The target is a GLPGLI family protein from Lishizhenia, or possibly one domain of it. Its binding site spans strands, loops and a helix, with a hydrophobic patch bordered by charged side chains. The binder is a 66-residue minibinder made of two helices joined by a loop.

Target sequence: MQFKNFFYVLLVASVMLSCSGKKENTSNRFEGRLVYKITSNLREFDPADSMSYQIIYAKDSLVKTDNFTRLGKQSYLKHILKNRAYTLMNFQGNKLALQSIPDSTKVEADKYTFFDRDESKEIAGLKANLVEVKIKGQKEPYEMWYTSEISHDYSEAIPGMKGLPVVFTLVIGEEELTYTLIEAERKTMDRDHFGLPSDYKVITTQEFEAYITAPQEEM

Starting binder: NEEIIKEYKEEIKRLKKALKALREQMRETGYRSEFALRLEDNLEINIKLLKVEVKVREALLEAEKQ

Predicted structure:
């Protein structure tokens, strides 16, 4: 009897069963488009201004976040399970993909304390749950809403929230930016939407610094 | 063109204020999530890009005076 071969066969079968199990879609995966409107306590909302919105595209573990700045659209490409990301920008006609490696030195995110409330409502077609959020350094809690229908992995905001933030507030100094989900469209997304475009030059942080310090020397 | 330069300078001031506030918040609270660090990087990048835009547009205005 060759117990060595029997043990080896069981190990291989265990690995294959684990891999097969990972093909199953979880109920909180998302494919489609999420649109947030952004309001401020210090600035008047302008619905015609693209800077009033953030768009998140998702396909399984691929995420593309479009932010609109005074210098145009800047897109953040991330694979949830991989340790690399890109910021896409078009600066003075130069299409750049700034490569980043998300910081692996994570400290405990102790900024937010969550107090669940027994209230829900529909927001953008999703069941949203009310949570009061105490933000460290702020006197009063903030009313926020999240959905368990979509994983938090598709958002970077409010770590520790039990699902995708649907209505949330970012506090930076005296400015309070409120993000409100206005659209959650489930649709088939082309994988190419999440790729690095071939006409974008991948650059490091060091290359970016050299680029912006010598604009008059470009040829 | 002068209006655009003024808008960019005002945005630089807003972003610098936000960056200062974010750094103070991270120091006081110990909060250093992936998002906080990415926001810091984005603020720095956009301040630098806007400064380049201001410099280029000011040079164009100076050239127009000749």
């Amino acid at each position: 009897m060759q117990f060595k071969n029997f043990f080896y066969v069981l190990l291989v079968a265990s690995v294959m069963l684990s891999c097969s199990g990972k093909k199953e879609n979880t109920s909180n995966r998302f494919e489609g488009r999420l649109v947030y409107k952004i309001t401020s306590n210090l600035r008047e909302f302008d619905p015609a201004d693209s800077m009033s919105y953030q768009i998140i595209y998702a396909k399984d573990s691929l995420v593309k976040t479009d932010n609109f700045t005074r210098l145009g659209k800047q897109s953040y490409l991330k694979h949830i399970l991989k340790n690399r990301a890109y910021t896409l920008m078009n600066f003075q006609g130069n299409k750049l993909a700034l490569q980043s490696i998300p910081d692996s030195t994570k400290v405990e995110a102790d900024k937010y304390t969550f107090f669940d409330r027994d209230e829900s409502k529909e927001i953008a077609g999703l069941k949203a749950n009310l949570v009061e959020v105490k933000i460290k350094g702020q006197k009063e809690p903030y009313e926020m809403w999240y959905t368990s229908e979509i994983s938090h992995d598709y958002s970077e905001a409010i770590p520790g929230m039990k699902g995708l933030p649907v209505v949330f507030t970012l506090v930076i100094g005296e400015e309070e930016l409120t993000y409100t989900l206005i659209e959650a469209e489930r649709k088939t997304m082309d994988r190419d939407h999440f790729g690095l475009p071939s006409d974008y030059k991948v650059i490091t942080t060091q290359e970016f610094e050299a680029y912006i310090t010598a604009p008059q020397e470009e040829m | 063109n002068e209006e655009i330069i003024k808008e960019y300078k005002e945005e630089i001031k807003r972003l610098k204020k936000a960056l200062k506030a974010l750094r103070e918040q991270m120091r006081e609270t110990g909060y250093r999530s992936e998002f906080a660090l990415r926001l810091e990087d984005n603020l720095e990048i956009n301040i630098k890009l806007l400064k380049v835009e201001v410099k280029v547009r000011e040079a164009l205005l100076e050239a127009e005076k000749q």

All structures and binding effects here are predicted from modelled interfaces, not measured. Each candidate is compared with the reference, the best design so far, which at first is the starting binder. Edited positions belong to the binder, and the residues they contact belong to the target.

The first candidate combines G30A, at a loop glycine that grazes V107 and E108, with L50E, at a second-helix leucine resting on L71. With these edits, predicted affinity falls sharply. No reliable binding mode emerges. A charge beside L71 may be costly, as may the loss of glycine's flexibility.

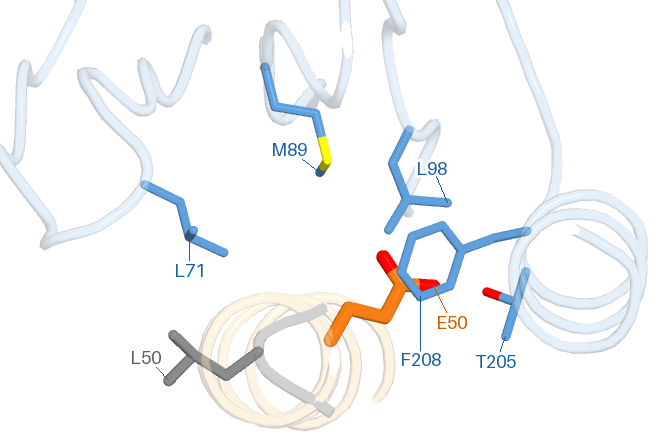
L50E near target L71, overlaid on the reference pose, with the old side chain gray, the new one orange and target residues blue. Here and below, any dashes link polar atoms that lie close in one sampled model; some don't hold up in repeat predictions, and the text doesn't count them.

Next come S33Y and R38Y. Loop residue S33 skims P159, while R38 lies against Y76 and forms a salt bridge with E156. The pair greatly weakens predicted binding. Y33 reaches K111 and Y38 keeps the same neighbours, but the salt bridge is gone, a plausible cause.

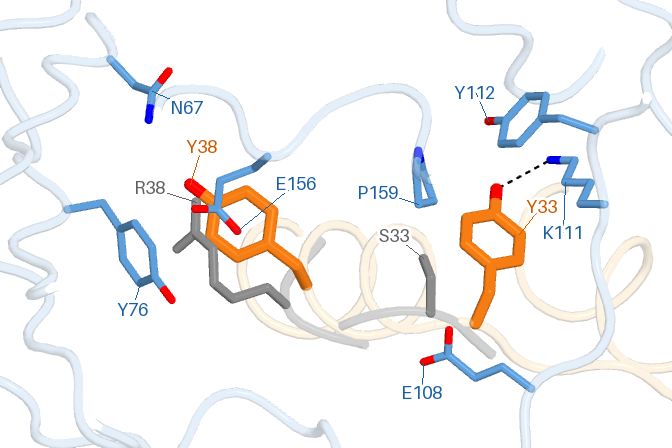
R38Y and S33Y with target Y76, K111, E156 and P159.

Y8Q changes a first-helix contact with L71, and V52Y a second-helix contact with F91 and I212. The computed verdict is a badly impaired binder. Y52 adds Y211, but Q8 holds no lasting contact. Uncovering L71 or crowding position 52 could be responsible.

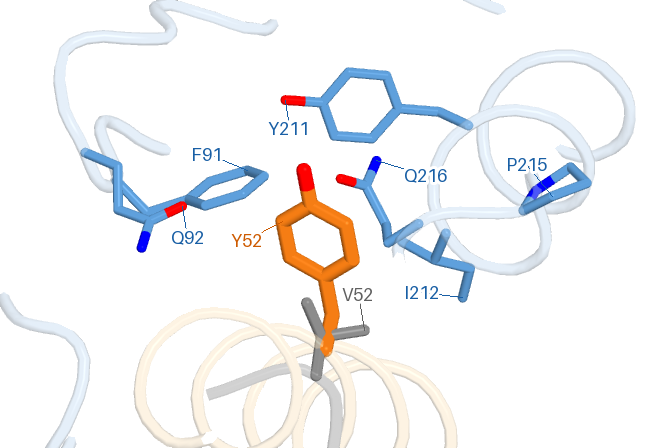
V52Y with target F91, Y211 and I212.

L22R replaces a first-helix leucine at the fringe of I172, and R32K a loop arginine lying against V107. The modelled interaction loses much of its strength. K32 only brushes E108, and R22 sits near K111, where like charges probably repel. The hydrogen bond from the binder's Q25 to the V171 backbone also disappears.

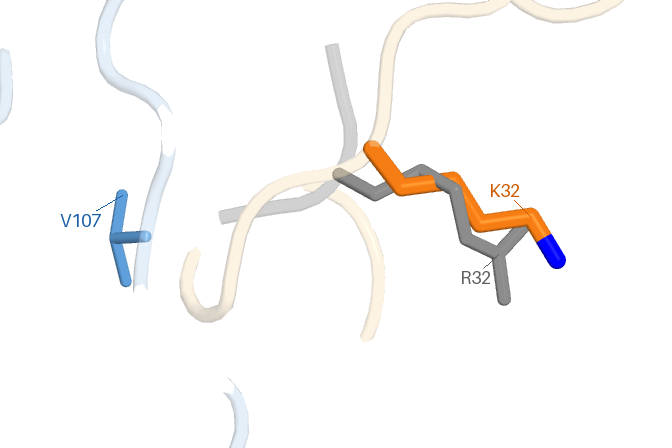
R32K with target V107.

L49V and E53I alter second-helix residues that both cover L71 and F91, with L49 also reaching F208. Incorporating them is expected to reduce affinity steeply. The binder shifts, and although V49 retains its partners, I53 meets Q92 instead. Shorter side chains may fit this patch less well.

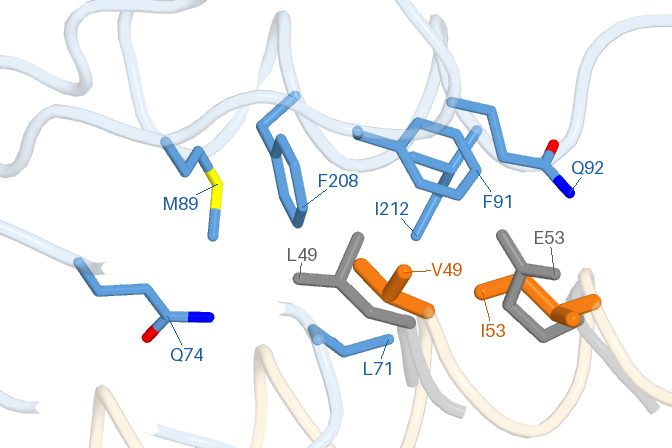
L49V and E53I with target L71, F91, Q92 and F208.

Another candidate pairs L49E, in that same patch, with T29K, where the end of the first helix touches K136 and hydrogen-bonds to it through the binder's backbone. Predicted affinity declines markedly. The binder moves, K29 lets go of K136, and E49 keeps only L71. Both charges look ill suited, one facing a lysine and the other a nonpolar surface.

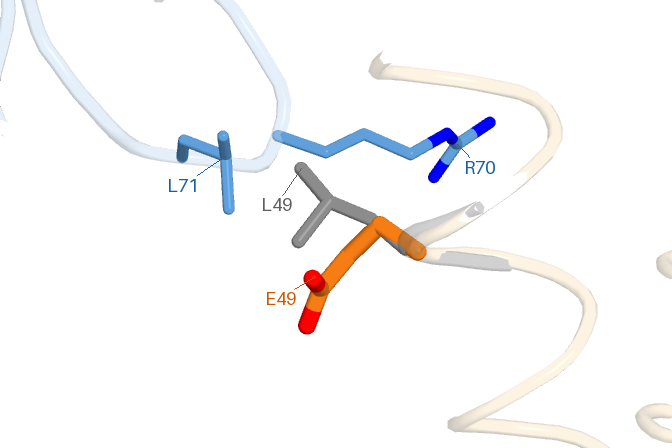
L49E with target R70 and L71, the old binder overlaid on the new pose.

L22V shortens the leucine near I172, while I45Y enlarges a second-helix residue touching L98 and F208. With this pair, affinity will probably drop a long way. Both positions keep their partners, so their contacts do not explain it. As with L22R, Q25 loses its bond to V171, hinting that L22 supports the binder's local shape.

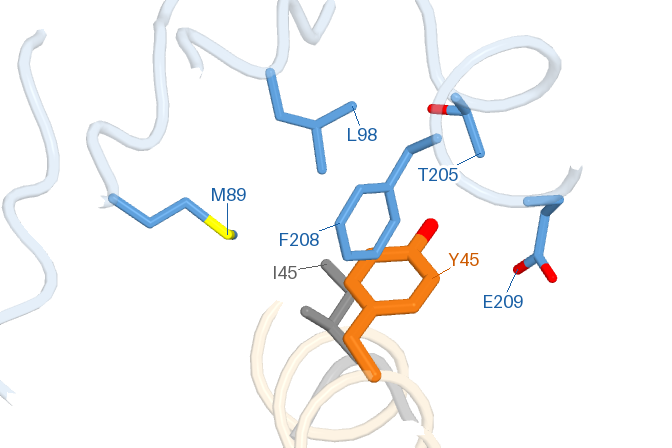
I45Y with target L98 and F208.

E11D trims a first-helix glutamate salt-bridged to R70, and T29L replaces the threonine beside K136. The edits weaken predicted binding. Both new residues preserve the old interactions, so the cause is unclear, though the binder's L49 slips off L71.

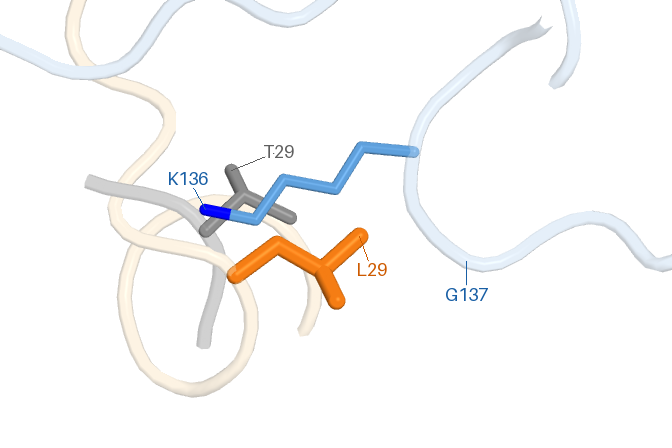
T29L with target K136 and G137.

T29H revisits the K136 contact, together with F35Y, at a second-helix ring resting on E156 and L170. The model's verdict is an impaired binder. H29 touches K136 without the backbone hydrogen bond, and Y35 largely withdraws from its partners, perhaps because its hydroxyl is hard to accommodate.

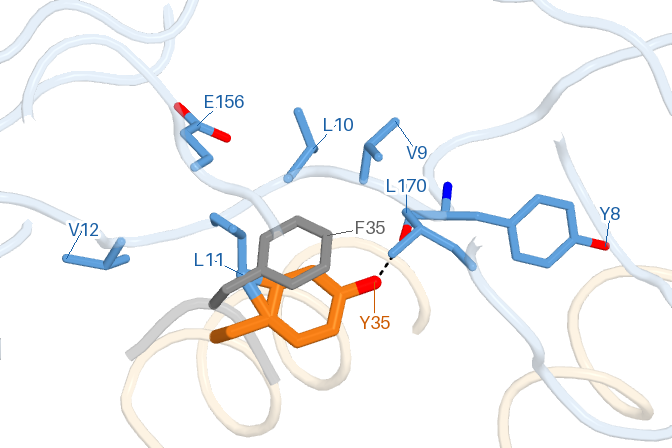
F35Y with target E156 and L170.

F35V shrinks that ring's position, while L49R changes the leucine over L71, F91 and F208. The predicted interaction is far weaker than the reference's. The model finds no dependable placement. Burying arginine among nonpolar groups is a likely problem, and valine may be too short to reach L170.

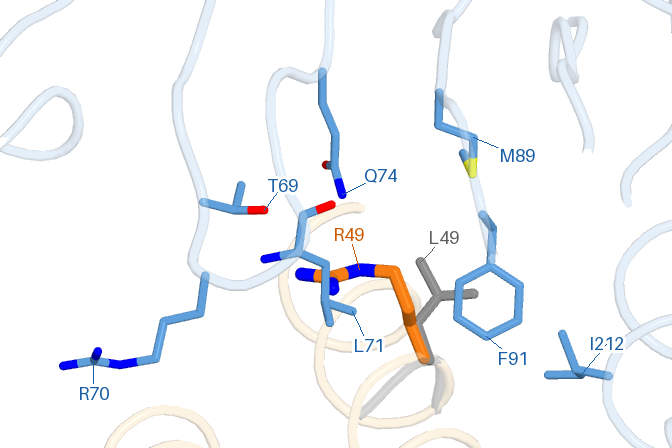
L49R near target L71 and F91, overlaid on the reference pose.

In the first helix, R14Y replaces an arginine close to the similarly charged R70, and A18M an alanine that scarcely reaches I172. Incorporating them is predicted to boost affinity, and this candidate becomes the reference. Y14 lies against R43 and E175 and hydrogen-bonds to E175, while M18 settles onto I172. Relieved repulsion and fuller packing could both contribute.

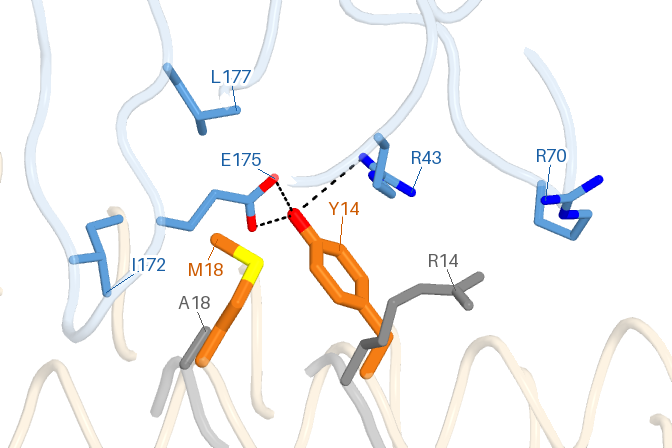
R14Y and A18M with target R43, R70, I172 and E175.

In the second helix, L39R changes a marginal contact with I172, and I45V shortens the contact with L98 and F208. Computed affinity holds about steady, so the reference stays. R39 remains peripheral, which may be why its charge is tolerated. V45 gives up L98 but keeps F208.

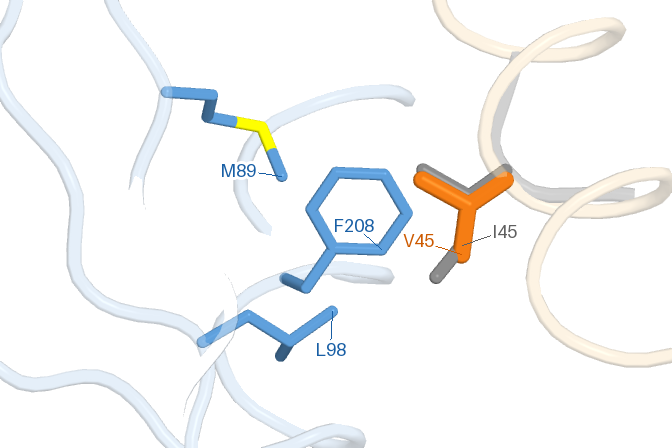
I45V with target L98 and F208.

E7I edits a first-helix glutamate just within reach of R70, and Y31D a loop tyrosine now touching V107 and K111. With these edits, affinity will probably increase, making this the new reference. I7 leans on R70, and D31 forms a salt bridge with K111. The binder's R32 gains hydrogen bonds to T105, and Q25 bonds to the G173 backbone. An acid plausibly suits this lysine-rich loop, though neither edit is tested alone.

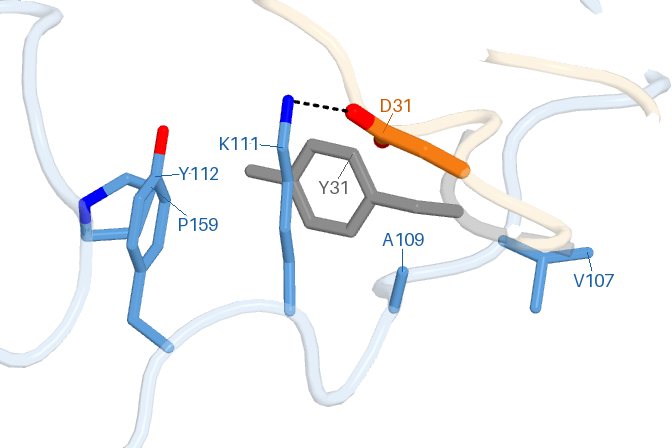
Y31D with target V107 and K111.

E11Q neutralises the salt-bridge partner of R70, and L49I reshapes the leucine over L71, F91 and F208. The pair leaves predicted binding essentially unchanged and is not kept. Q11 still touches R70, and I49 keeps the hydrophobic contacts. The bridge seems dispensable, and position 49 apparently accepts a nonpolar residue of leucine's size.

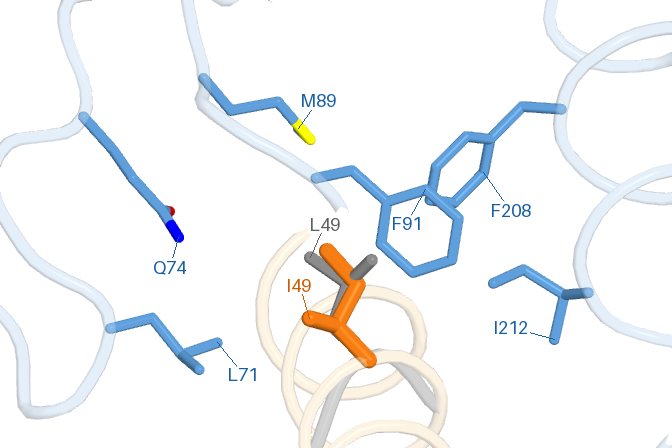
L49I with target L71, F91 and F208.

E11D returns at the R70 salt bridge, now with L37Y, at a second-helix leucine touching D103 and K106. The predicted verdict is an equivalent binder, and the reference stands. D11 keeps the bridge, and Y37 touches only K106. This points toward T29L as the earlier liability, although the background has changed.

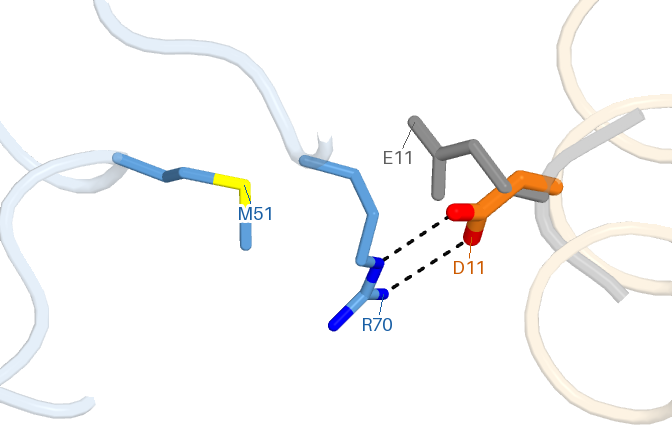
E11D with target R70.

L37V and V52A shrink second-helix residues, the former against D103 and K106 and the latter against F91. The modelled interaction roughly keeps its strength, and neither edit is adopted. A52 still meets F91, but V37 loses steady contact and the binder's R32 releases T105. Those lost contacts appear to matter little.

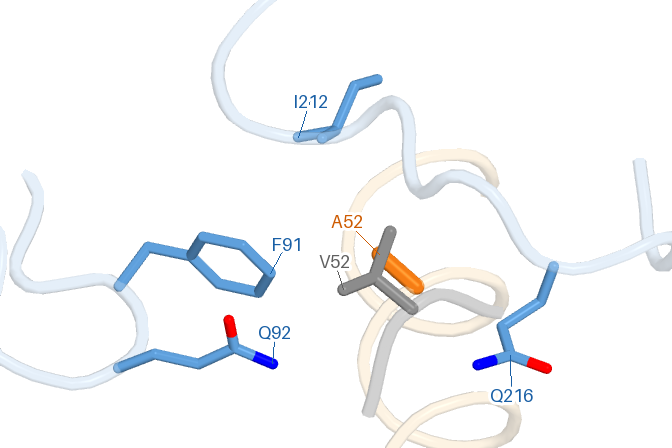
V52A with target F91 and I212.

R32Y replaces the loop arginine hydrogen-bonded to T105 and the V107 backbone, while I45W enlarges the residue over L98 and F208. Incorporating them is not expected to alter affinity appreciably, so the reference remains. Y32 merely skirts K106, whereas W45 keeps its partners, adds T205 and hydrogen-bonds to E209. Gains may offset losses. The room for tryptophan also suggests that bulk at 45 was not what hurt the L22V and I45Y candidate.

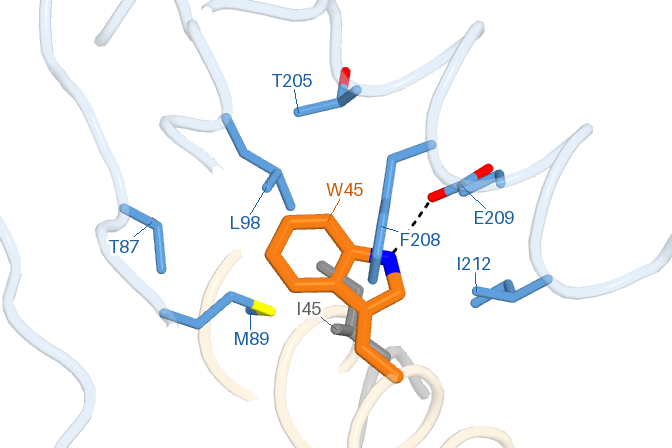
I45W with target L98, T205, F208 and E209.

The best design overall carries E7I, R14Y, A18M and Y31D. It is predicted to bind better than the start, with a confidently modelled interface.

Final binder: NEEIIKIYKEEIKYLKKMLKALREQMRETGDRSEFALRLEDNLEINIKLLKVEVKVREALLEAEKQ

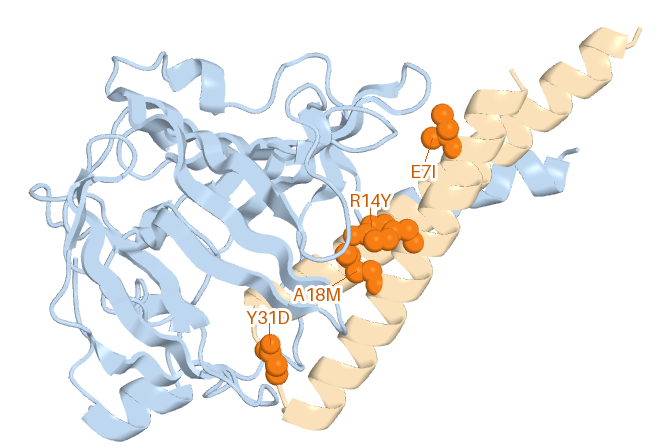
The final complex, with the target pale blue, the binder pale orange and side chains that differ from the start as orange spheres.

Because the edits came in pairs, preferences at single positions are inferences. The predictions favor nonpolar cover for the target's L71, F91 and F208, with leucine or isoleucine at binder position 49, supported by Y8, L50 and a small side chain at 52. Along the first helix they favor isoleucine at 7 against R70, tyrosine at 14 toward R43 and E175, and methionine at 18 on I172. Around the loop they favor an acid at 31 facing K111, along with the original L22, T29 beside K136, F35 on L170 and R38 paired with E156. Positions 11, 37, 39 and 45 appear more forgiving. They disfavor charges at 49 or 50, and positive side chains facing the target's R70, K111 or K136.